User: A histidine on one of the target's helices marks the site for this nanobody. The target is a helix-turn-helix transcriptional regulator from Erysipelotrichaceae.

Target sequence: MTTGQRLRDTRLKREKTLDEVAHAIGVTATSISKYESDRIKNIPQDKLQAISEFLDVSVSYLLGLDDPINASPIVLSIDEQLLIEEYRKLSELNKETIKILCERLVEVESVKDKIVQLHL

Starting nanobody: QVKLQQSGGGLVQPGGSLRLSCAASESISSDNAMGWYRQAPGNQRELVATIDSDGSPYYADSVKGRFTISRDNAKNTVYLQMNNLEPGDTAVYYCNLVDDGSEYEIFNYWGQGTQVTVSS

Advisor: That is target H23, facing the binder's CDR2. Numbering is sequential along each chain. Every structure here, and every verdict on binding, is computed rather than measured.

User: Would D31V be a step backward for this binder?

Advisor: Yes, predicted binding worsens sharply. In CDR1, D31 rests against target T28 and hydrogen-bonds to T30. Valine cannot make that bond, though with no reliable pose for the mutant, the cause is uncertain.

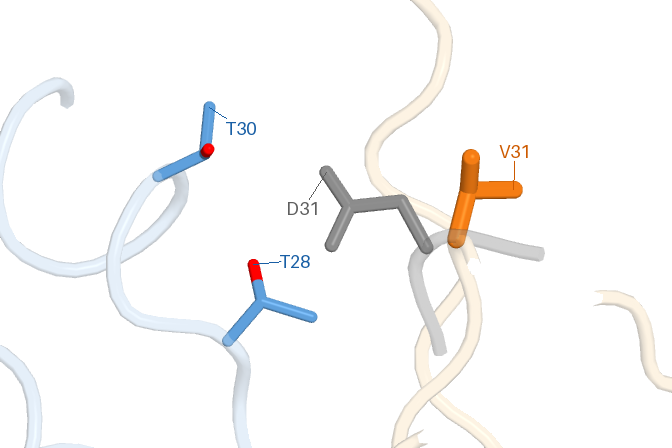
D31V beside target T28 and T30, with the old side chain gray, the new orange and the target blue. Only one of the repeated predictions is pictured each time, with dashes for its possible hydrogen bonds; the text follows the consensus of the predictions, so the two can differ.

User: Could I106K weaken the interaction?

Advisor: Yes, it likely weakens it greatly. I106 in CDR3 nestles among target S31, K34, Y35 and I40. The mutant has no dependable pose; plausibly, a positive charge suits neither the hydrophobic contacts nor the neighboring lysine.

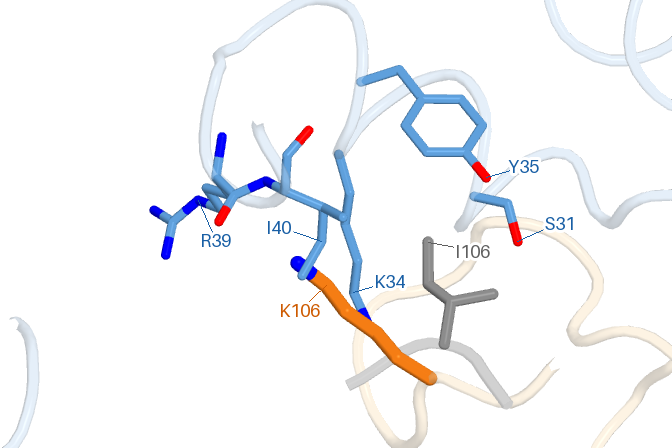
I106K, overlaid on the template's pose, near target K34, Y35 and I40.

User: Is D100N deleterious to binding?

Advisor: Yes, it is predicted to be. D100 in CDR3 hydrogen-bonds to target T28 and S31 and forms a salt bridge with K34. Neutral asparagine hydrogen-bonds to K34 but loses the rest of that network, suggesting the charge matters.

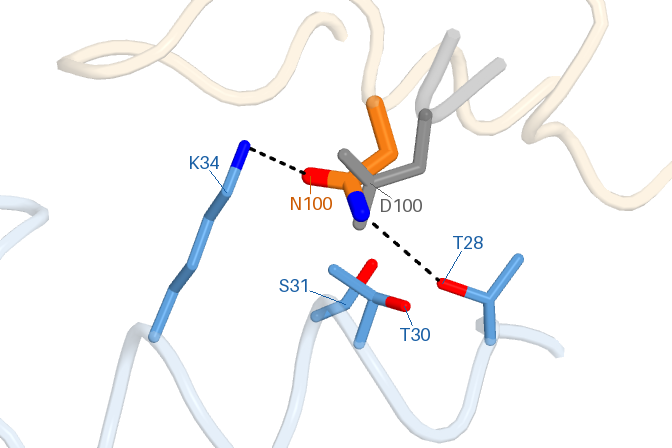
D100N with target T28, T30, S31 and K34.

User: Do Y58W, Y104G and F107H together make this a weaker binder?

Advisor: Yes, far weaker in the prediction. Y58 in CDR2 lies against target H23, A24 and F54. In CDR3, Y104 grazes target I40 and F107 has no stable contact. Tryptophan may be too bulky, but no trustworthy pose emerges and the blame cannot be divided.

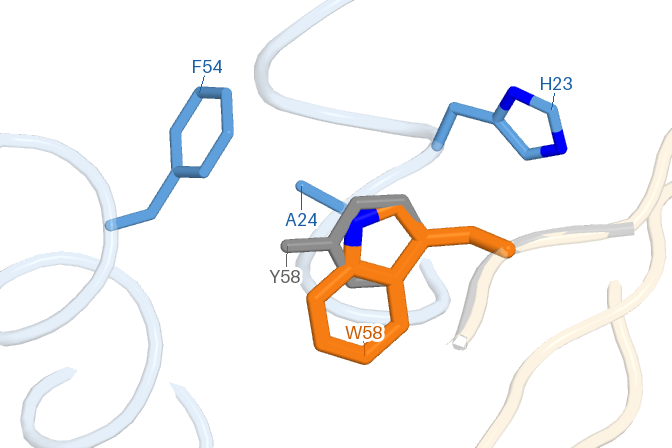
Y58W, overlaid on the template's pose, with target H23, A24 and F54.

User: Would D52S be a step backward?

Advisor: No, a predicted step forward, and this mutant becomes the template. Both side chains at this CDR2 position only brush target H23, so contacts don't explain the gain. Shedding a negative charge may help.

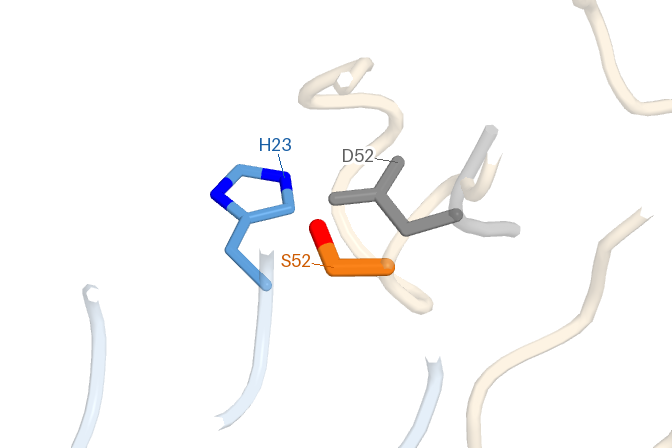
D52S beside target H23.

User: Could I106N weaken the interaction?

Advisor: Yes, it likely does. Asparagine hydrogen-bonds to target S31 and Y35 and still touches I40, but loses isoleucine's broader packing, while binder D100 stops packing against target S31. As with lysine, polarity seems a poor trade for hydrophobic fit.

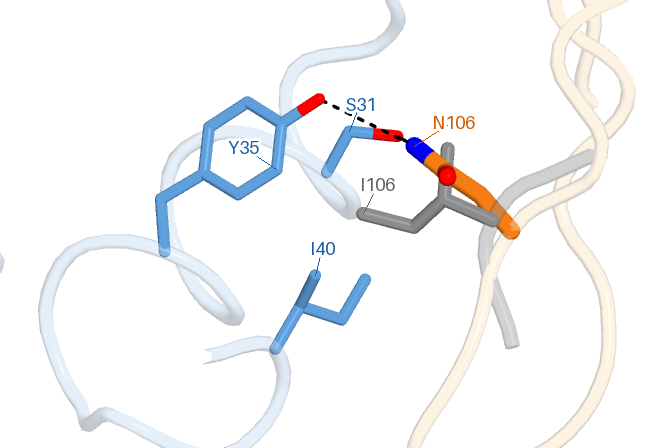
I106N with target S31, Y35 and I40, the template overlaid on the mutant's pose.

User: Is the combination S56A, Y58P and Y104Q deleterious?

Advisor: Yes, severely so by prediction, with no credible pose. In the template, the backbone of S56 in CDR2 hydrogen-bonds to target H23, and Y104 touches target K114. Proline removes the aromatic ring at 58 and could distort the strand, though no replacement is isolated.

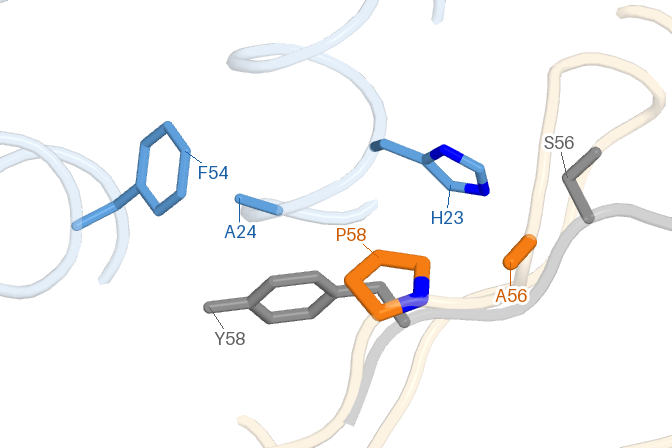
Y58P and S56A, overlaid on the template's pose, near target H23, A24 and F54.

User: Does E103L make this a weaker binder?

Advisor: No, predicted binding is essentially unchanged, and the template stays. E103 in CDR3 forms a salt bridge with target R39, whereas leucine just skims K34 and R39. That bridge apparently contributes little.

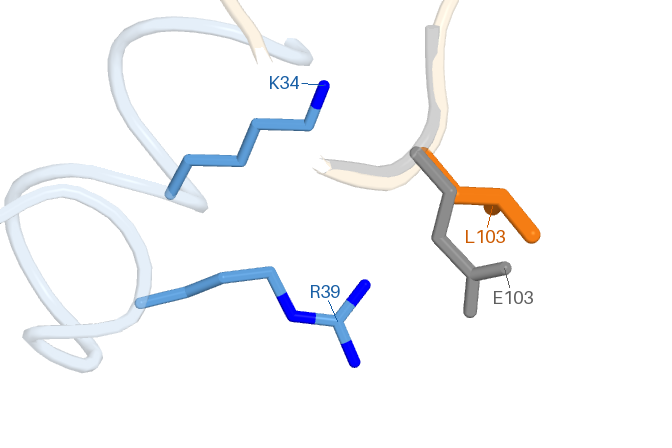
E103L with target K34 and R39.

User: Would A33V be a step backward?

Advisor: Yes, a large one, as modelled. A33 in CDR1 fits against the target loop at G26 and V27. Valine keeps those contacts and reaches T28, but binder D100 loses its packing on target S31. The extra bulk probably disturbs a close fit.

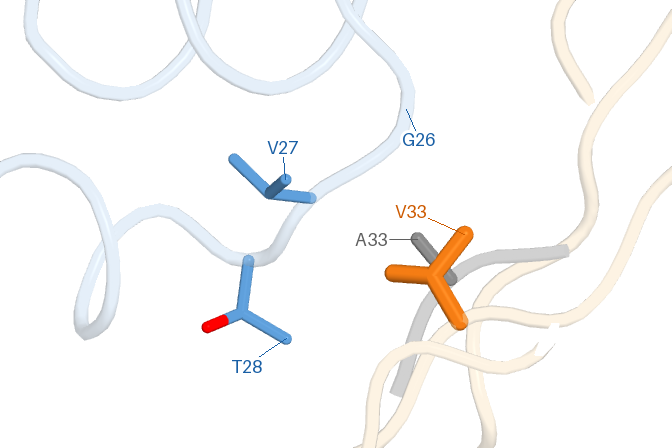
A33V against target G26, V27 and T28.

User: Could Y58T weaken the interaction?

Advisor: Yes, it likely weakens it. Threonine touches target H23 and hydrogen-bonds to its backbone, but cannot reach A24 or F54. The new bond evidently fails to replace the ring's coverage.

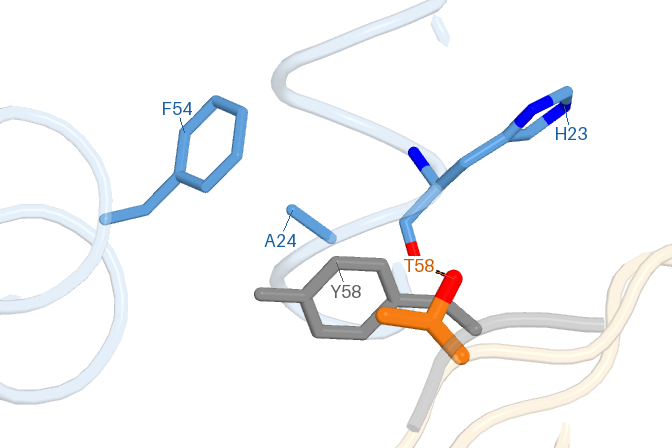
Y58T with target H23, A24 and F54.

User: Are N32Q, V98Q and I106N deleterious together?

Advisor: Yes, strongly, according to the prediction, and the pose is unresolved. N32 in CDR1 grazes target T28, while V98 in CDR3 sits against target V27. I106N is already unfavorable alone; making another hydrophobic contact polar may compound the loss.

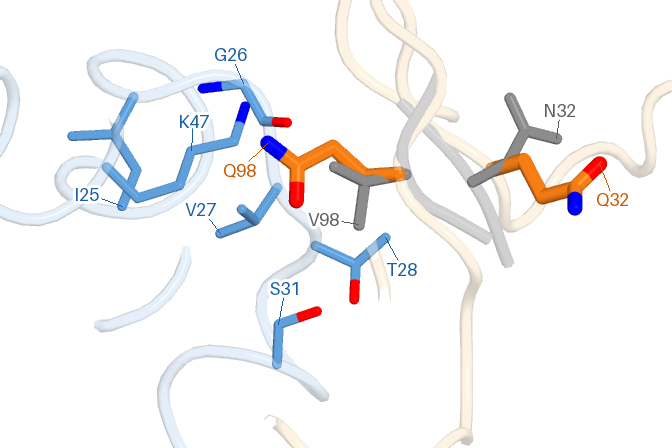
V98Q and N32Q, overlaid on the template's pose, near target V27 and T28.

User: Does N108D make this a weaker binder?

Advisor: Yes, it is expected to. N108 in CDR3 lightly touches target P44 and K47. Aspartate gains a salt bridge with K47 but sits near the like charge of target D46. Binder Y37 and N96 also lose their hydrogen bonds to K47, and A33 slips off target G26, so the bridge seems to cost more than it earns.

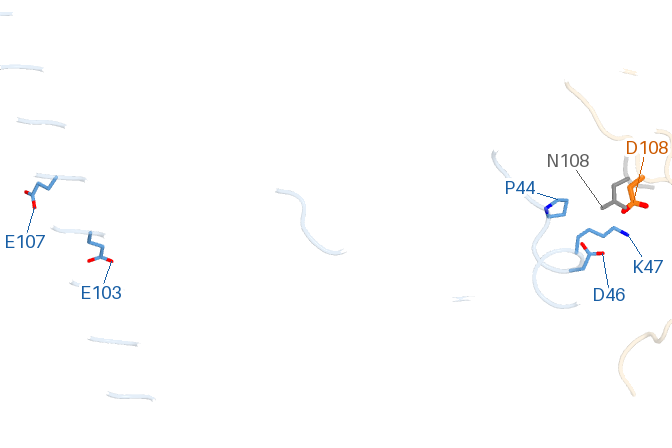
N108D near target P44, D46 and K47.

User: Would N32S, S52H and S56Q together be a step backward?

Advisor: No, a computed step forward, giving a new template. H52 and Q56 both pack against target H23, and position 56 keeps its backbone hydrogen bond. S32, like asparagine, only grazes target T28. Binder Y104 gains contact with target R39, while D31 releases target T28 and T30, and L47 releases I25. Closer packing around H23 may explain the gain, but the credit belongs to the group.

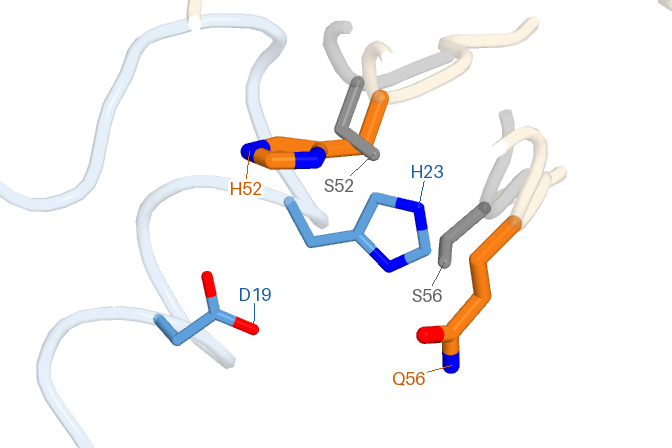
S52H and S56Q with target D19 and H23.

User: Could M34R weaken the interaction?

Advisor: Unlikely; it is predicted to strengthen it, and the template takes it on. Neither residue at this CDR1 position makes lasting target contact. Binder T50 gains packing on target I25, and Y37 loses its hydrogen bond to target K47. The effect looks indirect, and the contacts don't settle its cause.

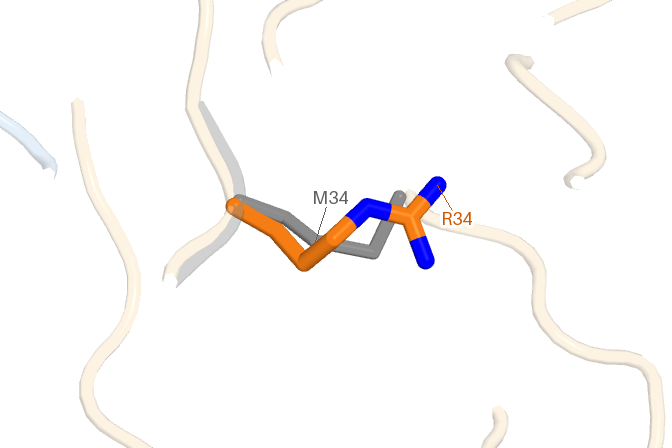
M34R, the earlier binder overlaid on the mutant's pose, with no target residue close enough to draw.

User: Is D100K deleterious?

Advisor: Yes, the predicted loss is large, and no convincing pose remains. Lysine removes the carboxylate that engages target T28, S31 and K34, and would presumably repel K34. That fits the milder loss with neutral asparagine.

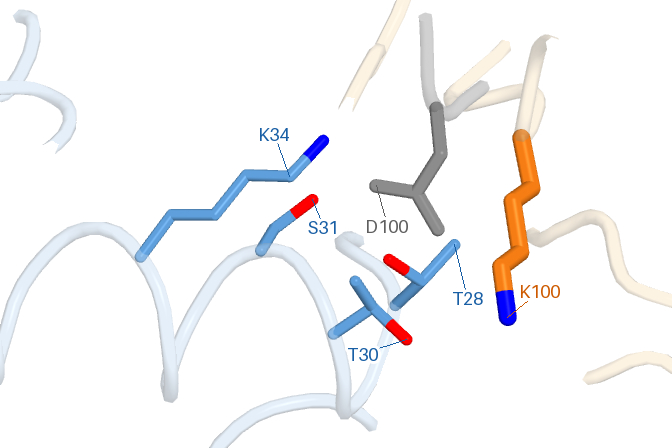
D100K, overlaid on the template's pose, with target T28, T30, S31 and K34.

User: Does E103D make this a weaker binder?

Advisor: No, modelled binding is about the same, so E103 stays. The shorter aspartate gives up the packing and salt bridge with target R39, merely brushing it and K34. As with leucine, the bridge appears dispensable.

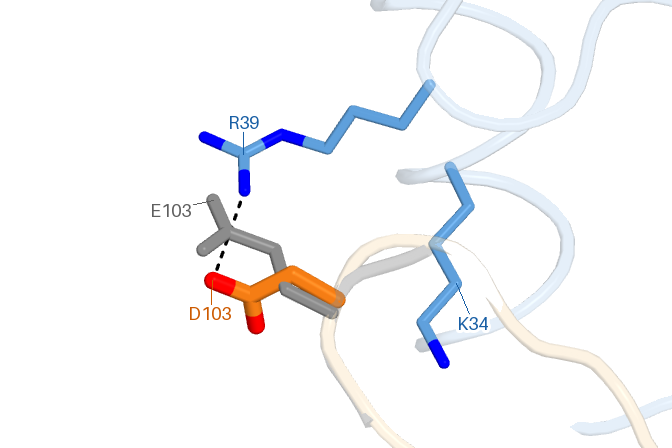
E103D with target K34 and R39.

User: Would Q56E, Y58F and D100S together be a step backward?

Advisor: Yes, predicted binding worsens greatly, leaving no reliable pose. Glutamate adds charge near target H23, phenylalanine drops the hydroxyl at 58, and serine cannot form a salt bridge with target K34. Earlier mutants make D100S the likeliest cause, without proving it.

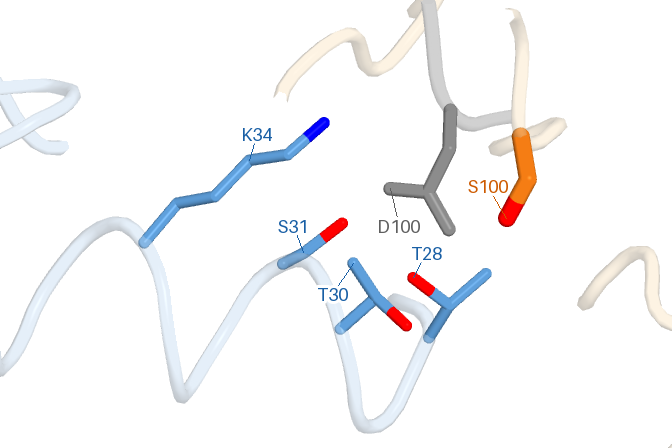
D100S, overlaid on the template's pose, with target T28, T30, S31 and K34.

User: Which design comes out best?

Advisor: The template carrying N32S, M34R, D52H and S56Q. It is predicted to bind far better than the start, with a confidently modelled interface in which H52 also hydrogen-bonds to target D19.

Final nanobody: QVKLQQSGGGLVQPGGSLRLSCAASESISSDSARGWYRQAPGNQRELVATIHSDGQPYYADSVKGRFTISRDNAKNTVYLQMNNLEPGDTAVYYCNLVDDGSEYEIFNYWGQGTQVTVSS

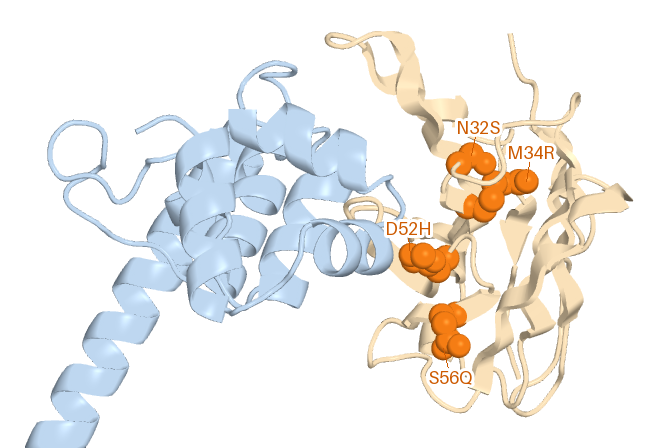
The final complex, with the target pale blue, the binder pale orange and the changed side chains as orange spheres.

User: What does this target want from a binder?

Advisor: The predictions favor an acid at binder position 100 for target T28, S31 and K34, and a hydrophobic I106 against Y35 and I40. They favor a small A33 at the target's G26 and V27, and tyrosine at 58 spanning H23, A24 and F54. H52 and Q56 suit the surface around target H23, though they are only assessed alongside N32S. R34 appears to help indirectly. Binder V98 covers target V27, and Y37, N96 and W110 meet target D46 and K47, but none is varied alone.

Position 103 tolerates leucine or aspartate. The predictions disfavor losing the negative charge at 100, polar or charged side chains at 106, valine at 31 or 33, a small residue at 58, and an acid at 108 beside target D46.